Nanobody variants against an archaeal nucleotidyl transferase domain protein

An aspartate on a target helix was the most distinctive residue of this site. In the starting model it formed a salt bridge and a hydrogen bond with the nanobody's framework, right beside a greasy patch of leucines. The target was a polymerase nucleotidyl transferase domain-containing protein from Thermoproteaceae, possibly just one domain of it. All structures and outcomes here are model predictions, and experiments might show different effects on binding.

Target sequence: MVNYDYLIEDARRRQDVFRNLDRYLRIIKEVVKSIDPNAEVYLFGSVAENRYALSSDIDVLVITNVDPGIILERLWKAGIEPPFEIHVRTPDKLTYYERFSKLIKV

Starting nanobody (VHH): EVQLVESGGGLVQPGGSLRLSCAASDITVIFQNMGWYRQAPGKGREFVAAIVNFLTLEYADSVKGRFTISRDNSKNTVYLQMNSLRAEDTAVYYCAARSLSGEDYDYWGQGTQVTVSS

In silico complex, binder last:
Amino acid sequence: MVNYDYLIEDARRRQDVFRNLDRYLRIIKEVVKSIDPNAEVYLFGSVAENRYALSSDIDVLVITNVDPGIILERLWKAGIEPPFEIHVRTPDKLTYYERFSKLIKV
Amino acid sequence: EVQLVESGGGLVQPGGSLRLSCAASDITVIFQNMGWYRQAPGKGREFVAAIVNFLTLEYADSVKGRFTISRDNSKNTVYLQMNSLRAEDTAVYYCAARSLSGEDYDYWGQGTQVTVSS
Repeated sequence: MVNYDYLIEDARRRQDVFRNLDRYLRIIKEVVKSIDPNAEVYLFGSVAENRYALSSDIDVLVITNVDPGIILERLWKAGIEPPFEIHVRTPDKLTYYERFSKLIKV
Repeated sequence: EVQLVESGGGLVQPGGSLRLSCAASDITVIFQNMGWYRQAPGKGREFVAAIVNFLTLEYADSVKGRFTISRDNSKNTVYLQMNSLRAEDTAVYYCAARSLSGEDYDYWGQGTQVTVSS
């Protein structure tokens, strides 16, 4: 049986995220920068390409030398959950993303 | 069709304040780089302020500390709060939108006149 309470809760969370994306991106940037002041945060994927829908993932690229597990745990604790998809990469990978994706630096 | 409609202009004395509004339709302002530009008679259009890439506020040096750009996502509206107005702020003020990855502004409002005169 499909859990209708889960579907309703998921839709409300997605709506809140998309309507307040600037607030959530600020949280992401502040958390990431508190761990690594030199880190960079980018948006890519369907939102960056203006092809988003309420069902879309929000793809975020975090460029840092800090272990991805540390970044991901702190973001999760700060309330960063689906629809966000967090990709943590080292600085040497940025050129690859720039070549193959439209990046919006947050 | 995309429309940007400015309002809130008028005549004000030096040192006064005005708040300009830019109501958008058929685009969502949070997903655009939104800006304010102005044009005085006989001069080119000049940058005033922008919200870029969701979070970044940019201001022309001439307005820093006096003007504040903001966004109300629920009203799909961008504002320019103008304080400590000076005669040199007299101009037609335009709201503009460009895509997050775009270099050129795709949409412009019709403008609202701000006149600062004693």

Residues were numbered sequentially along each chain, with no antibody numbering scheme. The aspartate was target Asp22, held by the binder's Arg71 and Asn73, and Asn73 also hydrogen bonded to the backbone of target Arg19. From CDR1, Ile30 touched target Leu21 and Asp22, while Phe31 lay against Leu21, Val47 and Tyr52. From CDR2, Phe54 and Leu55 covered the helix around target Leu25, and Asn53 met the loop carrying target Ile104 and Lys105. Leu100 and Ser101 of CDR3 reached that same loop.

A script chose the swaps, all in the binder. Each variant was built on and compared with the reference, meaning the leading design at that point.

1. S101L, in CDR3, came out ahead in the prediction. The serine had touched only target Lys102, whereas the leucine also reached Glu49 and Ile104, and binder Ile30 picked up a contact with target Asn20. The larger nonpolar side chain probably covered Ile104 and the carbon stems of the charged residues better than a small hydroxyl could. This variant became the reference.

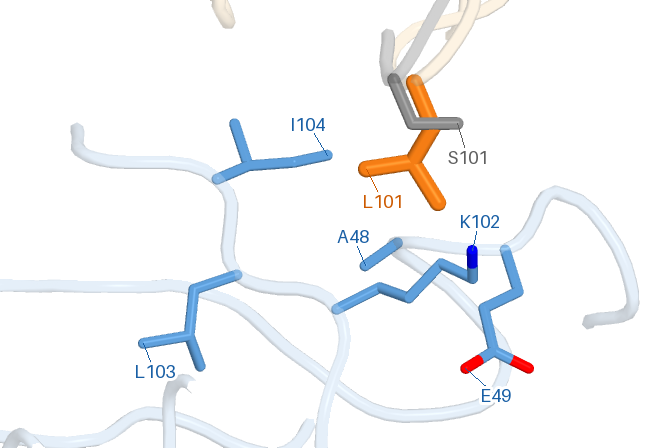
S101L beside target Glu49, Lys102 and Ile104, with the old side chain in gray, the new one in orange and target residues in blue. Each close-up shows one of several predicted models, with close polar atoms joined by dashes; a bond that most other predictions lack is treated as absent in the text.

2. L55H, in CDR2, was predicted to bind far worse. Leu55 had rested against target Asp22, Leu25, Arg26 and Val106. The histidine kept all of these but Asp22, which binder Phe54 now touched. A polar ring may have been a poor partner for the hydrophobic Leu25 and Val106, and the reference kept its leucine.

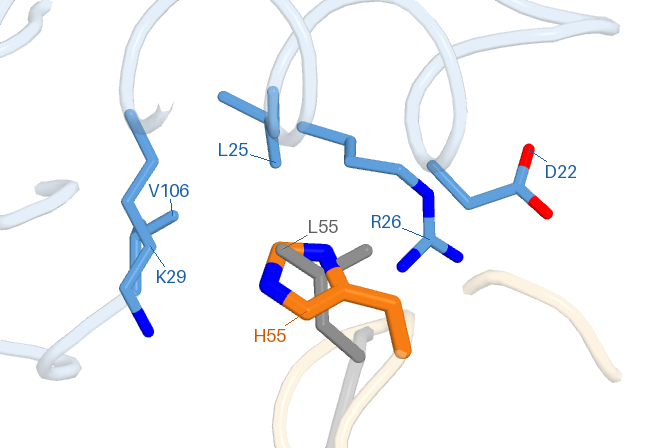
L55H with target Asp22, Leu25, Arg26 and Val106.

3. F54D, also in CDR2, was predicted to be severely damaging and was dropped. The phenylalanine had sat among target Leu21, Leu25 and Leu43, where the helix met a strand. With aspartate there, the nanobody could not be placed reliably on the target. The likely cause was the loss of a large hydrophobic ring, together with the cost of taking a carboxylate out of water and setting it among leucines.

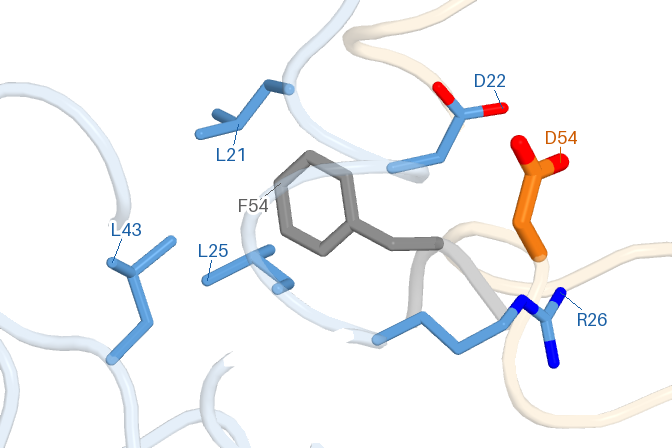
F54D laid onto the earlier design's pose, with target Leu21, Leu25 and Leu43.

4. With L100T, in CDR3, the design came out far behind in the prediction. Leu100 had leaned on target Ile104, and the threonine variant gave no dependable binding arrangement from which to read new contacts. Threonine is shorter, branches next to the backbone and carries a hydroxyl, any of which could have spoiled a nonpolar contact. Leu100 stayed.

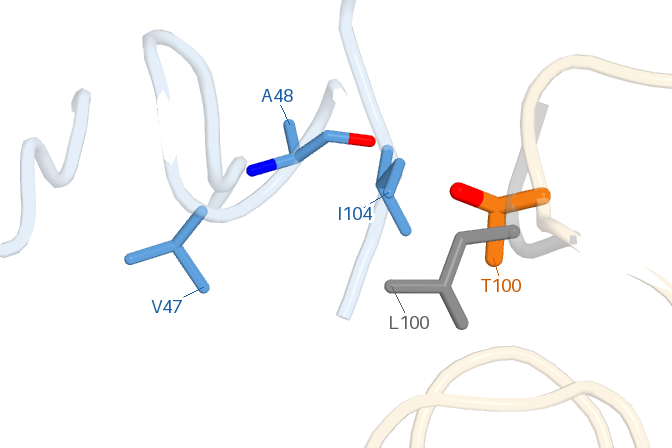
L100T superimposed on the earlier design's pose, near target Val47, Ala48 and Ile104.

5. N53D, in CDR2, was predicted to bind much worse. The asparagine had touched target Ile104 and hydrogen bonded to the backbone of Lys105, but the model of the aspartate variant was too uncertain to interpret. The two side chains are nearly the same shape, so chemistry was the likelier cause. Aspartate lacks the amide's hydrogen bond donor and would bring a charge up against Ile104. The swap was not kept.

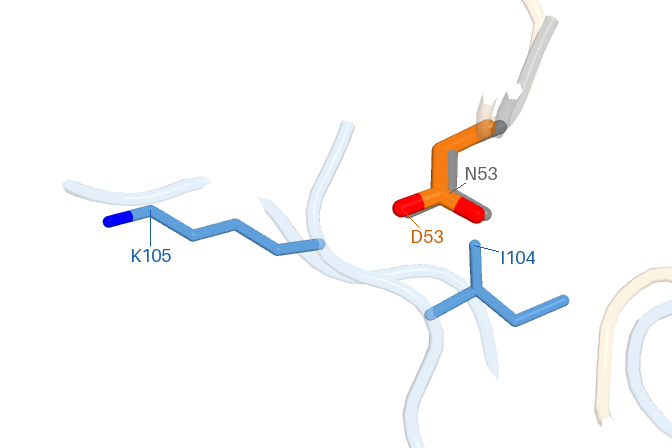
N53D next to target Ile104 and Lys105.

6. The prediction put L101W behind the reference. The tryptophan held on to target Lys102 and reached Asn50, but it gave up the leucine's contacts with Glu49 and Ile104. Binder Phe31 also came away from target Val47. The bulky, rigid indole apparently could not settle where the leucine had, so Leu101 remained.

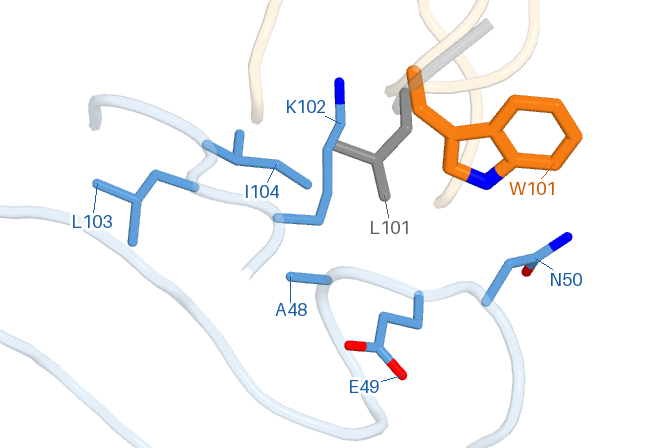
L101W among target Glu49, Asn50, Lys102 and Ile104.

7. L100F was predicted to be tolerated, coming out about level with the reference. The phenylalanine met target Ile104 as the leucine had. Elsewhere, binder Phe31 lost target Val47 and binder Leu101 lost Ile104, so whatever the larger ring added may have been offset by small shifts in its neighbors. With no clear gain, the reference was unchanged.

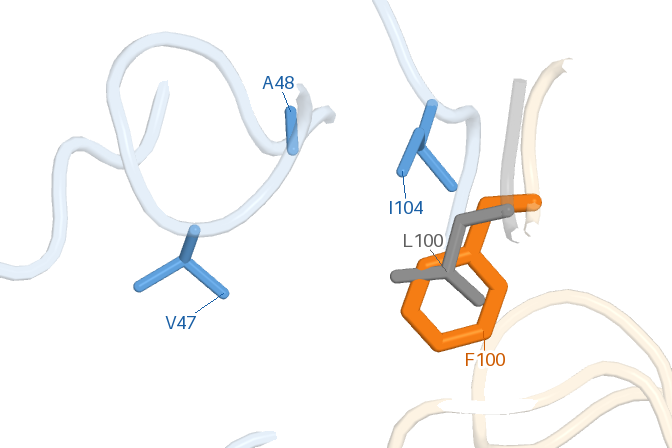
L100F with target Val47, Ala48 and Ile104.

8. L55F was predicted to bind worse and was set aside. The ring kept target Leu25, Arg26 and Val106 and extended along the helix to Lys29. As in the histidine variant, position 55 lost Asp22 and binder Phe54 gained it. The penalty was smaller than for histidine, suggesting that hydrophobicity helped here but that a flat ring fitted less well than leucine.

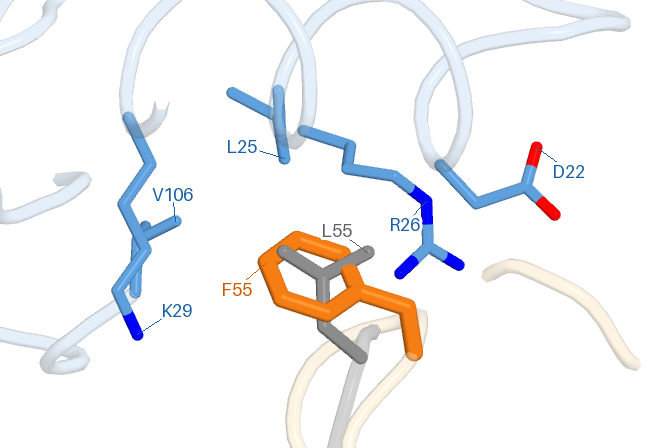
L55F alongside target Asp22, Leu25, Arg26, Lys29 and Val106.

9. For L100V, the predicted effect was strongly damaging. The valine still touched target Ile104, and binder Phe54 gained a contact with that residue too, so the contacts did not explain the drop. Valine and threonine had both fared very badly while phenylalanine was tolerated. That pointed to a need for more reach, or to trouble with branching next to the backbone, rather than to polarity alone. Leucine was retained.

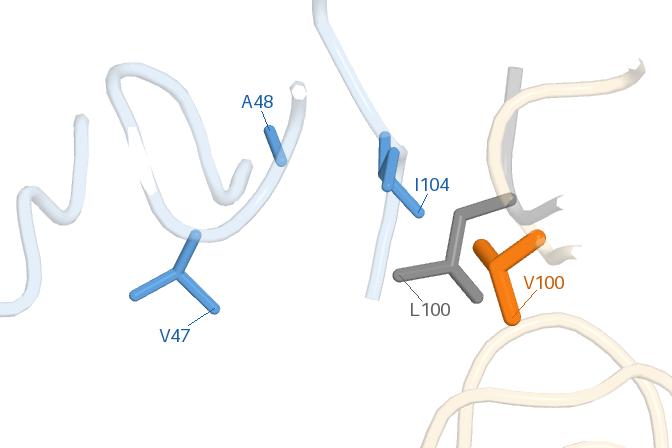
L100V near target Val47, Ala48 and Ile104.

10. L55G fell far behind in the prediction and was discarded. Glycine removed the side chain that had spanned target Asp22, Leu25, Arg26 and Val106, and no trustworthy model of the complex emerged. The swap presumably left that patch uncovered, and the extra backbone freedom of glycine may also have loosened CDR2.

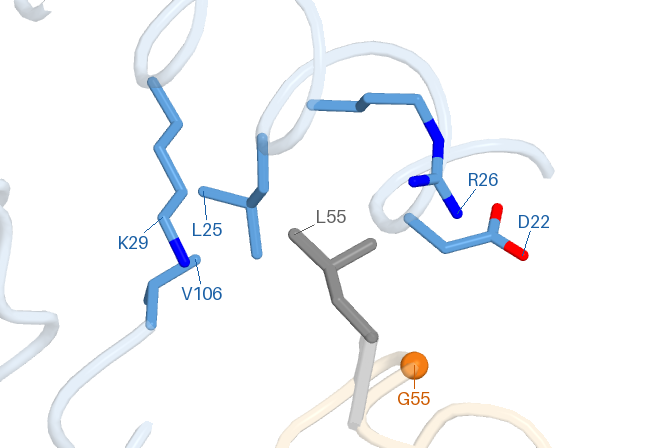
L55G placed on the earlier design's pose, facing target Asp22, Leu25, Arg26 and Val106.

11. I30P, in CDR1, was predicted to be damaging. Ile30 had lain against target Asn20, Leu21 and Asp22. The variant docked in another way, with the proline next to Ala48, Asn50 and Ile104 instead. Proline restricts the backbone and has no amide hydrogen, so it may have reshaped CDR1, although the shift of the whole binder made a local cause hard to assign. The reference kept Ile30.

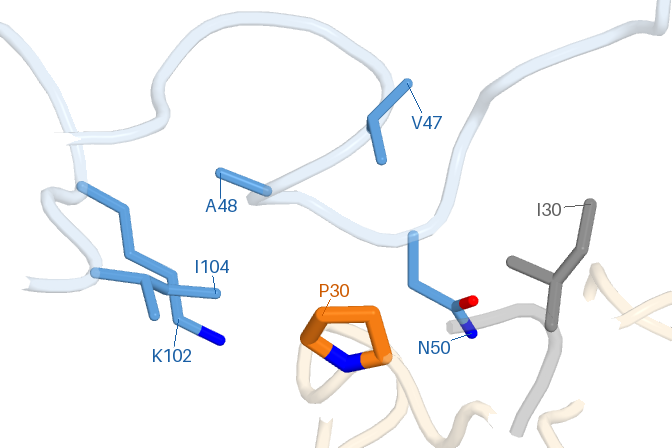
I30P with the old binder laid onto the new pose, showing target Ala48, Asn50 and Ile104.

12. L101A was predicted to bind worse than the reference. Like the original serine, the alanine reached only target Lys102, leaving Glu49 and Ile104 behind. Binder Phe31 also lost target Val47. A nonpolar side chain was apparently not enough if it was too short to span this spot, and the swap was rejected.

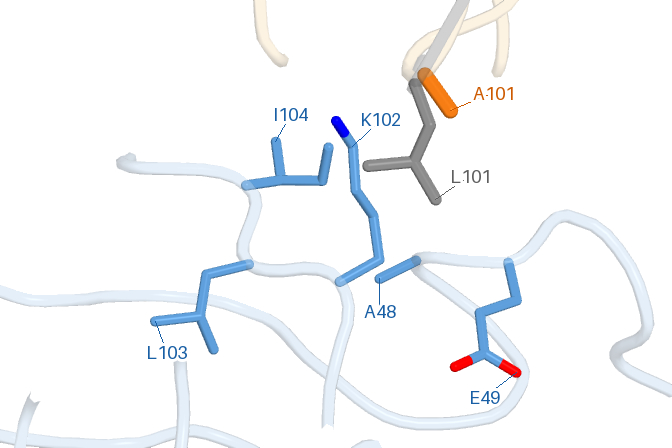
L101A with target Glu49, Lys102 and Ile104.

13. In the prediction, F31Y in CDR1 came out far behind. Phe31 had nestled against target Leu21, Val47 and Tyr52, and with tyrosine the complex could no longer be modelled with confidence. The only chemical difference was a hydroxyl at the tip of the ring. This suggested a snug, mostly nonpolar pocket with no room or hydrogen bond partner for it, and Phe31 stayed.

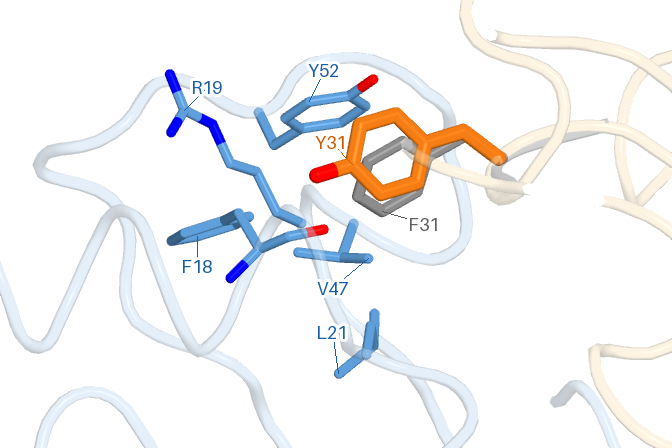
F31Y overlaid on the earlier design's pose, among target Leu21, Val47 and Tyr52.

14. L101M came out behind in the prediction. The methionine preserved the contacts with target Lys102 and Ile104 but missed Glu49. It is close to leucine in size, so its unbranched, more flexible chain may simply have filled the space less well. Serine, tryptophan and alanine had also missed Glu49, and leucine was again carried forward.

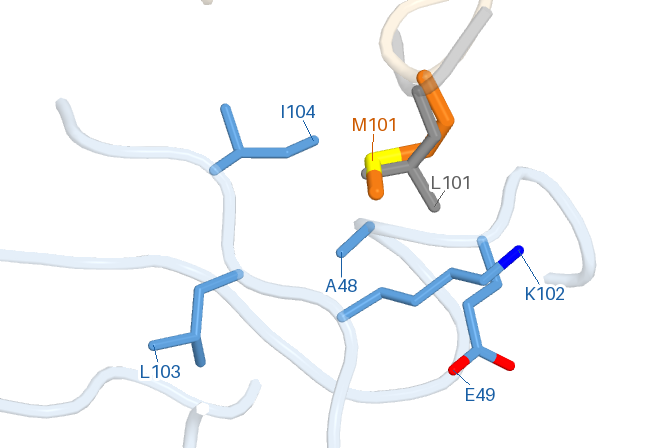
L101M beside target Glu49, Lys102 and Ile104.

15. I30L was predicted to be highly advantageous. The isoleucine had touched target Asn20, Leu21 and Asp22, while the leucine touched only Asp22, so the contacts did not account for the gain. Moving the branch point away from the backbone might have eased the fit of CDR1 against the helix, but that remained a guess. This variant, carrying I30L/S101L, became the reference.

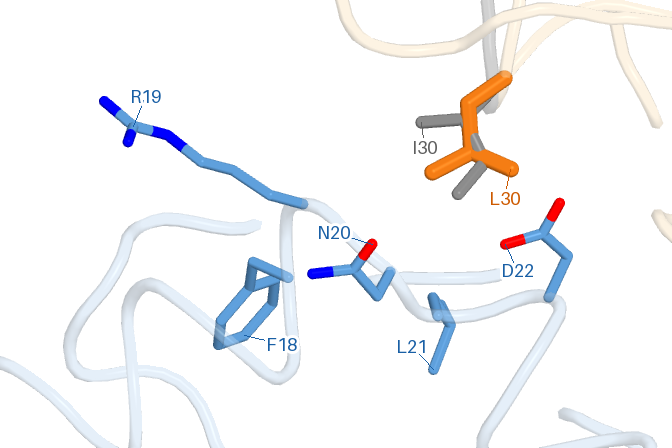
I30L against target Asn20, Leu21 and Asp22.

16. L55Y was predicted to bind worse than the new reference. The tyrosine lay against target Leu25, Arg26 and Val106 but lost Asp22, which binder Phe54 picked up. Histidine and phenylalanine had caused the same rearrangement, strengthening the inference that rings sat less well here than a compact aliphatic side chain. Leu55 was kept.

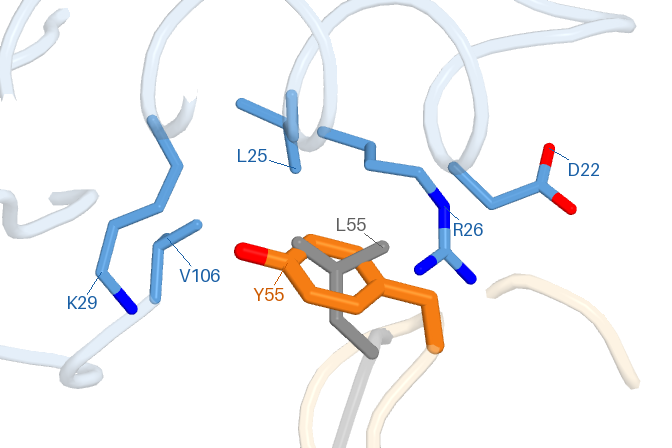
L55Y with target Asp22, Leu25, Arg26 and Val106.

17. F31I was predicted to be very damaging and was not adopted. The binder moved to another orientation, and the phenylalanine's nonpolar contacts with target Leu21, Val47 and Tyr52 were lost. The isoleucine instead touched Asn50, with backbone hydrogen bonds linking it to Asn50 and Tyr52. Together with the tyrosine result, this suggested that the pocket needed both the shape of the ring and its nonpolar tip.

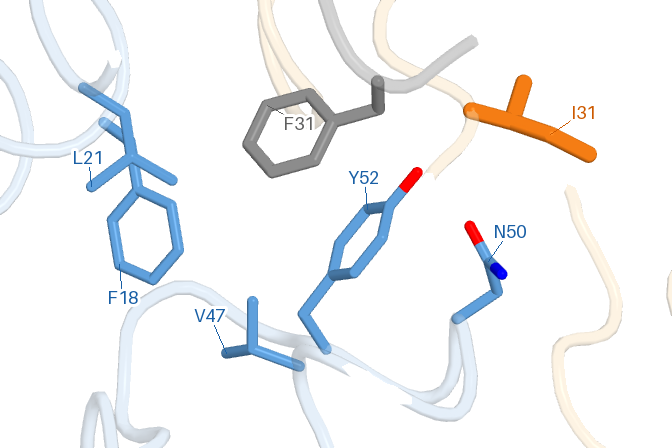
F31I with target Leu21, Val47, Asn50 and Tyr52.

The best design overall was I30L/S101L. It was predicted to bind far better than the starting nanobody, and its interface was modelled with confidence.

Final sequence: EVQLVESGGGLVQPGGSLRLSCAASDITVLFQNMGWYRQAPGKGREFVAAIVNFLTLEYADSVKGRFTISRDNSKNTVYLQMNSLRAEDTAVYYCAARSLLGEDYDYWGQGTQVTVSS

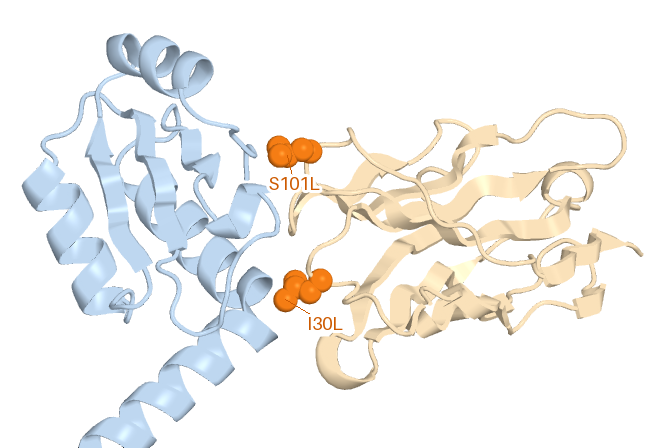
The whole final complex, with the target in pale blue, the binder in pale orange and the side chains that differ from the start as orange spheres.

For this target, the predictions favored a largely hydrophobic binder surface with closely matched shapes. Phe31 suited the pocket of target Leu21, Val47 and Tyr52, and Phe54 suited the cluster of Leu21, Leu25 and Leu43, though it was compared only with aspartate. Leucine was preferred at binder position 55, over target Leu25 and Val106, and at 101, across target Glu49, Lys102 and Ile104. It was also strongly preferred at 30, beside target Asp22, for reasons the contacts left unclear. Position 100 took leucine or phenylalanine against target Ile104.

Among the polar contacts, the predictions favored the neutral amide of binder Asn53 at the backbone of target Lys105. Binder Arg71 and Asn73 still held target Asp22 in the final model, but they were never varied, so their contribution was untested. The choices the predictions argued against were aspartate at 53 or 54, rings or glycine at 55, valine or threonine at 100, tyrosine or isoleucine at 31, proline at 30, and side chains at 101 that were smaller, bulkier or more flexible than leucine.